Editing a minibinder against a Bacteroides LytTR-type protein

The starting design was an 84-residue minibinder that rested two helices and their connecting loop against an HTH LytTR-type domain-containing protein from Bacteroides. All structures and outcomes here were predicted, and none came from a binding measurement.

Target sequence, possibly a single domain of the protein: MNNQNINIEHCDQTQITQNQESIFLYTTITGSLQLIHLEEIGYFRYNSKSKLWEAMLSNKHTLILKRNTNSQKILSLHPYLLQISQSYIINISYLASIEDNNCVLLPPFNDAELLQVSKSFMKKLKEKYPCL

Starting binder: QSEEGLSPEERKKKRRQERMLRNYAKNWRFQLKNLHIFPESFLRRKIKRGERELAKMIGEGRARRIAEEYRRALNEALRKARQQ

In silico complex, binder last:
Amino acid sequence: MNNQNINIEHCDQTQITQNQESIFLYTTITGSLQLIHLEEIGYFRYNSKSKLWEAMLSNKHTLILKRNTNSQKILSLHPYLLQISQSYIINISYLASIEDNNCVLLPPFNDAELLQVSKSFMKKLKEKYPCL
Amino acid sequence: QSEEGLSPEERKKKRRQERMLRNYAKNWRFQLKNLHIFPESFLRRKIKRGERELAKMIGEGRARRIAEEYRRALNEALRKARQQ
């Protein structure tokens, strides 16, 4: 499995999802909801030093999320959000493939940090999307 | 596509461009097969963004041709979905 080029192709056959283009994020700066267009978010990462989740935006800015934001809350915001490890949640609309356990994203996220899928999440992905 | 006469740097650039084009095609095909997930307005904005990003690598003319191909495919997929 280790060197597979995995495409996300027609794997969510049971889900009729609302066509929501925007999500709301709680941020640390204001403590309020902030409306963000889904297309502006490439992925979320957990910053182990600050112990906060961060949204990585297409304009190279980082949106720091409210304390108490956990991965389950992030995943519940939109069905395009897919957890690939304890520290990373990606927007599948930018996913091109998974190569050598690393997610390959489209610009502007093509130079993103190493987006490695952990072994436990790879197993879950294959069970949920067996067409991979 | 010939690599004859290309420097090592030019060959790397050409291969990076080809990989990027393949990555857009993979992502685009997935989304077009799943119109029940990806709304039309989102896809049209994504094609426009992709055109801008590709133009930085392969020039505006080629990027526009590729984006127009995607738009035609989207229009056809939507037409077929409405006939169902």

On the binder's first helix, Tyr24 lay against target Leu106 and Pro107, while Asn27 hydrogen-bonded to the target backbone. Ile37 and Phe38 in the loop and Phe42 in the second helix gathered around target Tyr80. Further along, binder Arg45 formed salt bridges with target Glu21 and Glu39.

The first variant combined Tyr24 to Gln with Lys46 to Met and scored about level with the start, which was retained. Gln24 only grazed target Leu106, and Met46 lost the lysine's hydrogen bond to the backbone of target Ser93. A new hydrogen bond from binder Arg49 to target Tyr94 may have compensated.

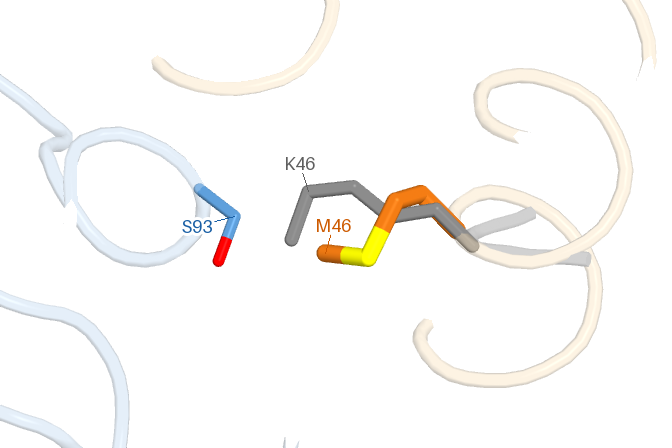
Lys46 to Met near target Ser93, with the old binder overlaid on the new pose (old side chain gray, new orange, target residues blue). Only one of the repeated predictions is pictured each time, with dashes for its possible hydrogen bonds; a bond that most other predictions lack is treated as absent in the text.

Ser41 to Asp, in the second helix, was predicted to be harmless but was not kept. The serine had only brushed target Glu21, and the aspartate found no lasting partner, so little seemed to be at stake. Elsewhere, binder Arg19 gained a salt bridge to target Glu99.

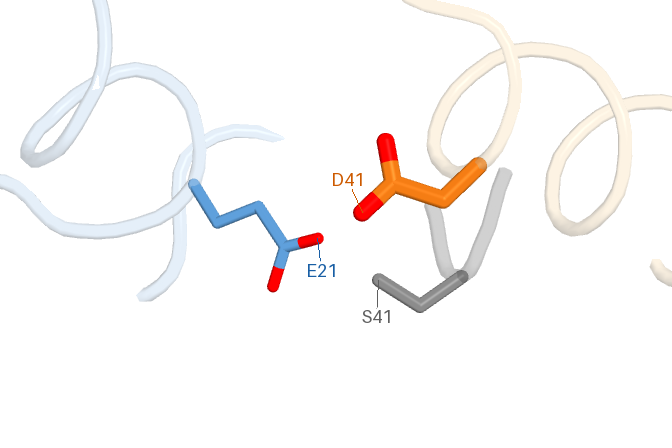
Ser41 to Asp beside target Glu21.

Glu53 to Asn made no appreciable predicted difference and was set aside. This second-helix position lost its contact with target Pro107, which apparently contributed little.

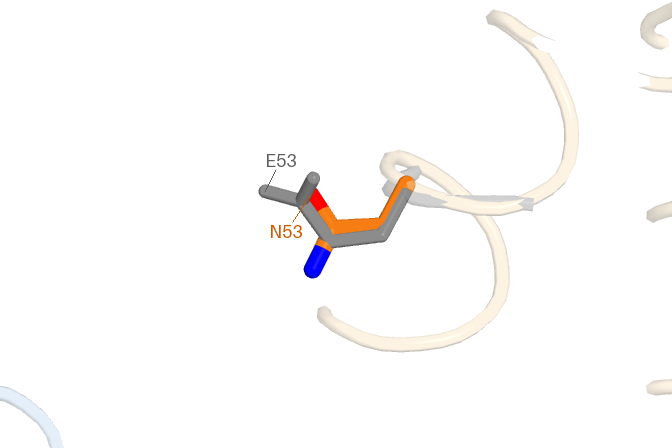
Glu53 to Asn, with the old binder overlaid on the new pose and no target residue near enough to draw.

Asn23 to Asp brought a predicted gain and became the best design so far. Both side chains lay against target Ala96, and the aspartate put a negative charge near target Glu99, so the local contacts did not explain the gain. On the other helix, binder Arg49 acquired hydrogen bonds to target Tyr94 and the backbone of target Glu39, which may have contributed.

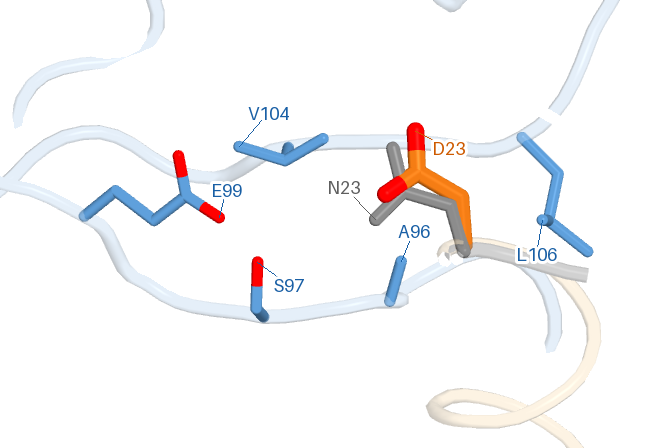
Asn23 to Asp among target Ala96, Glu99 and Leu106.

Ile37 to Leu scored below the best design so far and was dropped. The loop kept its backbone hydrogen bond to target Tyr80 and its contact with target Tyr129, but leucine no longer nestled against Tyr80. Isoleucine branches closer to the backbone, a shape that may better suit touching both tyrosines.

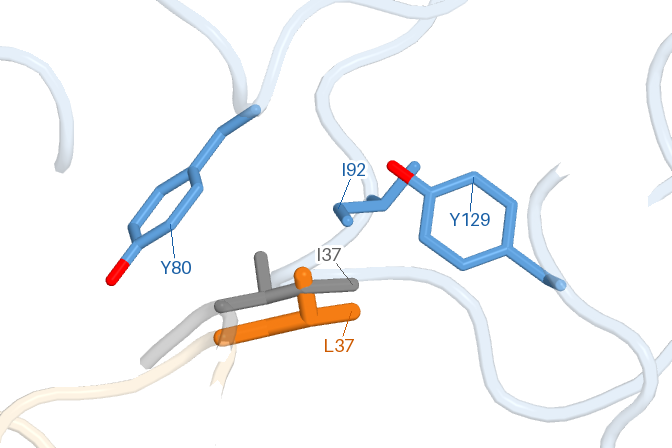
Ile37 to Leu with target Tyr80, Ile92 and Tyr129.

For Tyr24 to Val, the predicted effect was strongly negative, and tyrosine stayed. Its ring had covered target Leu106 and Pro107, whereas the variant could not be placed reliably on the target. Valine's short reach and poor fit to helices were both plausible causes.

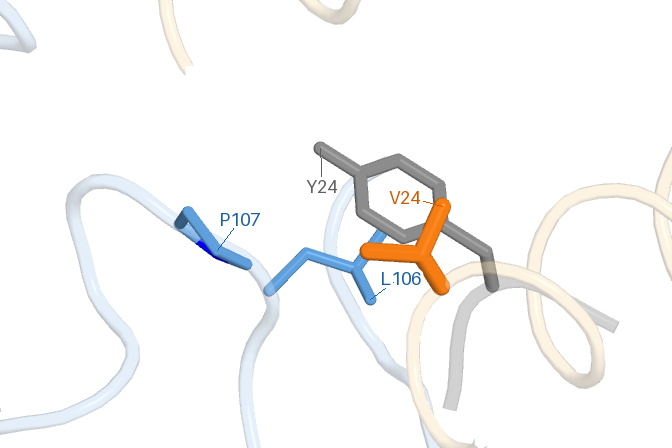
Tyr24 to Val beside target Leu106 and Pro107.

Phe30 to Asn produced a large predicted loss and was discarded. In the best design so far, this first-helix ring sat against target Tyr129, Cys131 and Leu132. With asparagine the binder's placement became uncertain, probably because a small polar amide could not cover that largely hydrophobic patch.

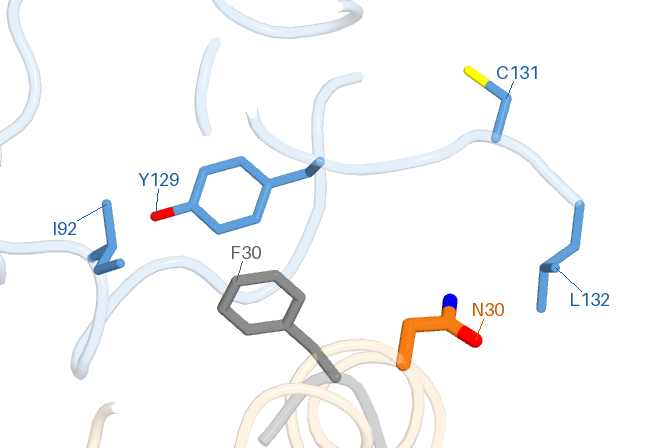
Phe30 to Asn among target Ile92, Tyr129, Cys131 and Leu132.

Arg49 to Lys was predicted to be helpful and was carried forward. Arginine had hydrogen-bonded to target Tyr94 and the backbone of target Glu39, while lysine kept the positive charge but only skimmed both. These lighter contacts did not account for the improvement.

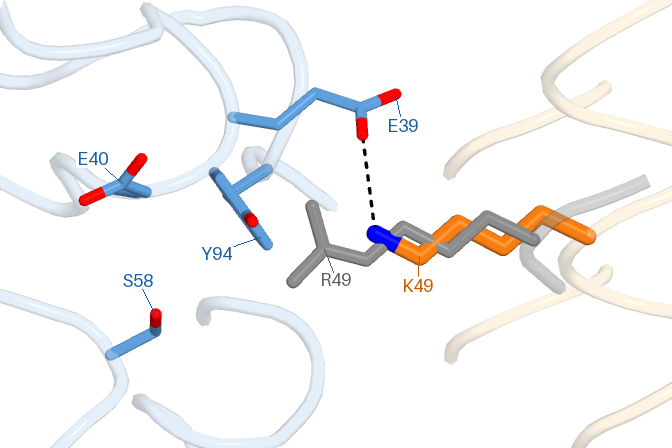
Arg49 to Lys near target Glu39, Glu40 and Tyr94.

Ile37 to Phe together with Phe42 to Leu was predicted to be harmful, and neither was kept. Phe37 touched target Tyr129 and made a backbone hydrogen bond to target Tyr80, but lacked isoleucine's packing against the latter. Leu42 held on to target Tyr80 and lost target Ser93, while binder Pro39 came into contact with Tyr80. Either edit could have caused the loss.

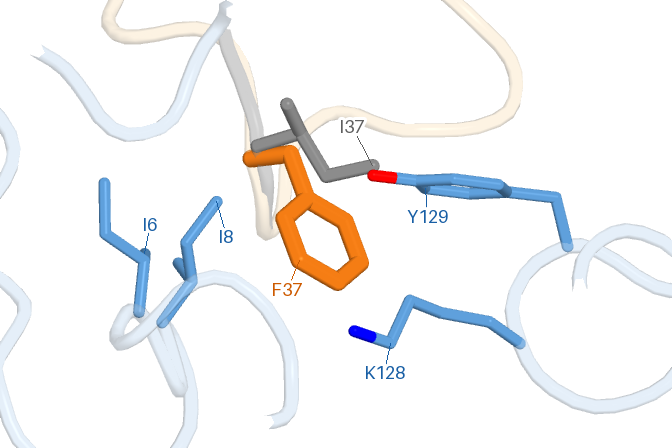
Ile37 to Phe near target Ile6, Ile8, Lys128 and Tyr129, with the old binder overlaid on the new pose.

Phe30 to Asp scored far below the best design so far and was rejected. No dependable arrangement of the complex emerged. A charged group was presumably a poor substitute for the ring against target Tyr129, Cys131 and Leu132, since burying a carboxylate strips it of water.

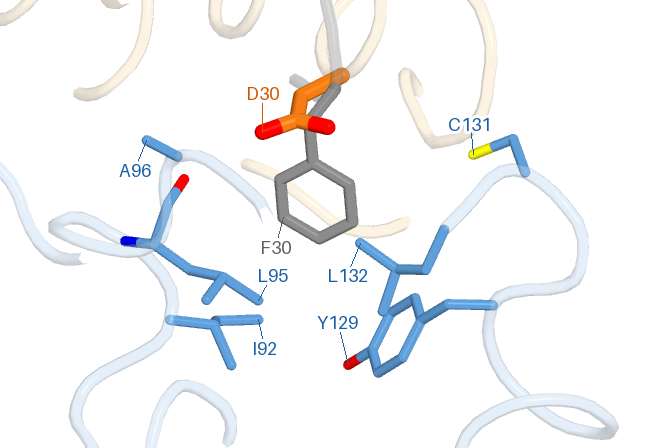
Phe30 to Asp near target Leu95, Tyr129, Cys131 and Leu132, with the variant overlaid on the earlier design's pose.

Asp23 to Asn, a return to the starting residue, had a negative predicted effect, so aspartate remained. Both touched target Ala96. The result agreed with the earlier preference for aspartate, though the contacts again gave no reason for it.

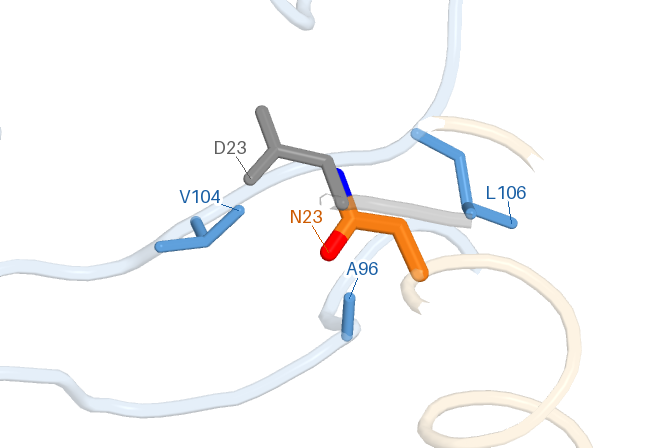
Asp23 to Asn with target Ala96, Val104 and Leu106.

Asn27 to Ala scored above the best design so far and replaced it. Alanine gave up hydrogen bonds to the backbone of target Ser93 and Leu95 but still touched target Ala96 and Leu106. Binder Lys26 also lost its contact with Ala96. A small, helix-favoring methyl group may have suited this close approach better than an amide, whose hydrogen bonds must repay the cost of leaving water.

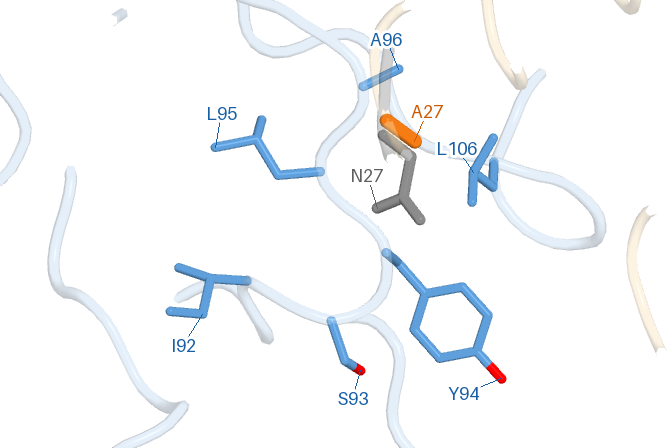
Asn27 to Ala among target Ser93, Leu95, Ala96 and Leu106.

Pairing Lys14 to Phe with Lys26 to Asn gave a predicted gain, and both edits were carried forward. Position 14 had no persistent target contact before or after. Position 26 exchanged a salt bridge with target Glu99 for contact with target Ala96 and Ser97. Binder Arg22 took up the bridge to Glu99, and binder Asn34 settled against target Tyr129. This rearrangement may have helped, but neither edit was tested alone.

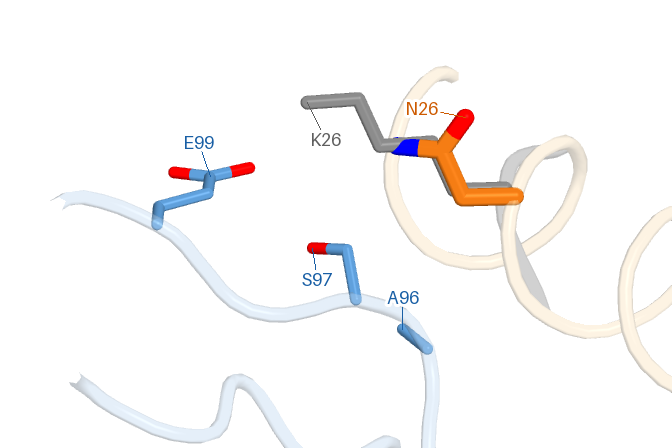
Lys26 to Asn beside target Ala96, Ser97 and Glu99.

Ala27 to Tyr was predicted to be very harmful, and alanine stayed. Tyrosine touched target Ser93 through Ala96 as well as Leu106, and hydrogen-bonded to the Ser93 backbone. However, binder Asn26 lost target Ala96, and binder Phe30 lost target Leu95 and Cys131. The bulky ring probably wedged its neighbors away from the surface.

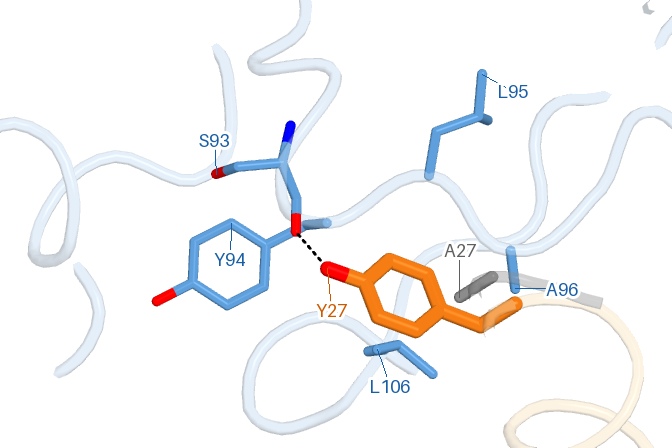
Ala27 to Tyr with target Ser93, Tyr94, Leu95, Ala96 and Leu106.

Asn34 to Tyr, in the loop, had a neutral predicted effect and was not adopted. Tyrosine kept the contact with target Tyr129 and added packing and a hydrogen bond to the backbone at target Cys131. Meanwhile, binder Phe30 and Lys33 lost that cysteine and binder Asn26 lost target Ser97, which suggested an even trade.

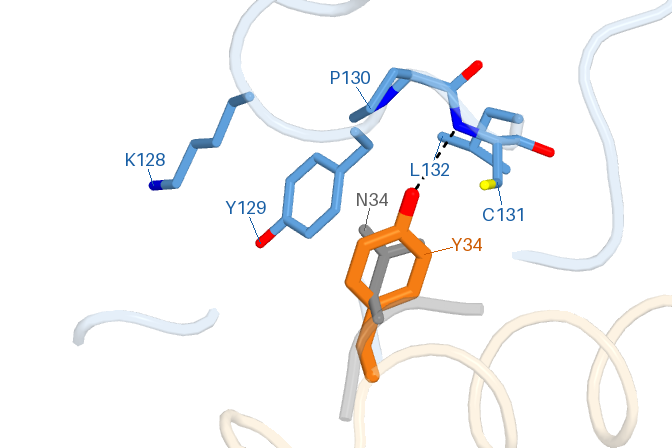
Asn34 to Tyr near target Tyr129, Pro130 and Cys131.

Lys46 to Met, this time alone, gave a predicted loss and was dropped. Methionine's side chain could not donate the hydrogen bond to the backbone of target Ser93, a likely cause. Binder Asn26 and Asn34 also parted from target Ser97 and Tyr129, respectively. The first variant may have tolerated this edit because its surroundings differed, including the new contacts made there by binder Arg49.

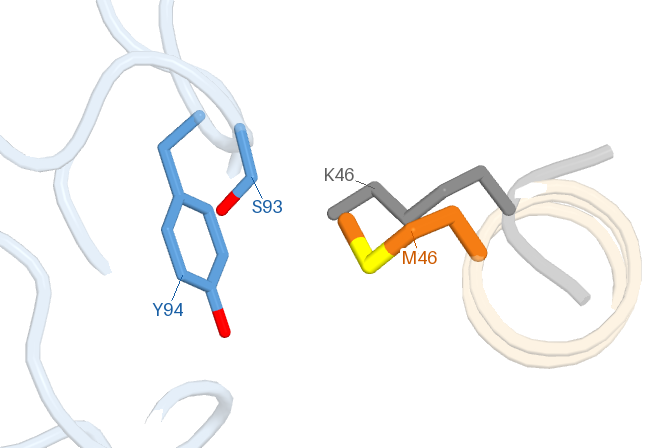
Lys46 to Met beside target Ser93 and Tyr94.

Tyr24 to Gln on its own was predicted to be harmless, and the best design so far stayed unchanged. Glutamine lost target Pro107 but still lay against target Leu106. Set beside the valine result, this suggested that reach and compatibility with the helix mattered more than an aromatic ring.

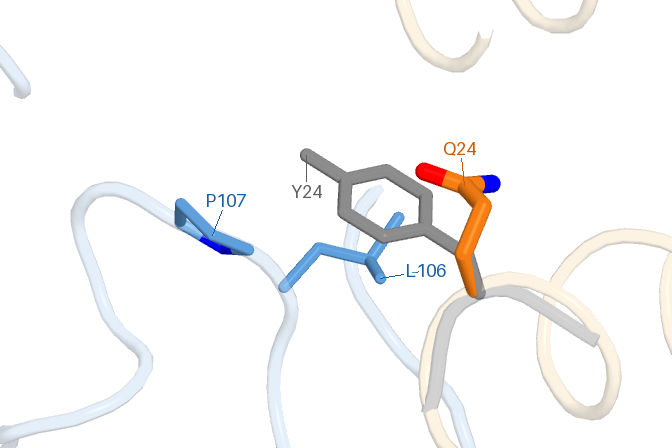
Tyr24 to Gln beside target Leu106 and Pro107.

The best design overall carried Lys14 to Phe, Asn23 to Asp, Lys26 to Asn, Asn27 to Ala and Arg49 to Lys. It scored far above the start, and its interface was predicted with confidence.

Final binder: QSEEGLSPEERKKFRRQERMLRDYANAWRFQLKNLHIFPESFLRRKIKKGERELAKMIGEGRARRIAEEYRRALNEALRKARQQ

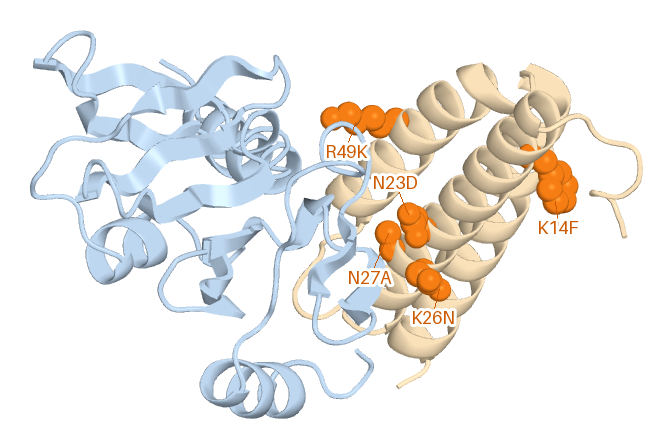
The whole final complex, with the target pale blue, the binder pale orange and side chains that differ from the start as orange spheres.

Against this target, the predictions favored a binder with hydrophobic anchors: Phe30 against target Leu95, Tyr129, Cys131 and Leu132, and Ile37, Phe38 and Phe42 around target Tyr80. They preferred a small alanine at binder position 27 and a side chain at 24 long enough to reach target Leu106, either tyrosine or glutamine. Polar residues completed the interface, with binder Lys46 bonding to the backbone of target Ser93, Asn26 resting on target Ala96 and Ser97, and Arg22 and Arg45 pairing with target Glu99 and Glu39. Binder Asp23 and Lys49 were preferred for less evident reasons, although the lysine hydrogen-bonded to target Tyr94 in the final model. The predictions argued against small polar or acidic residues at binder position 30, valine at 24, a bulky ring at 27, leucine at 37 and, in the final setting, methionine at 46.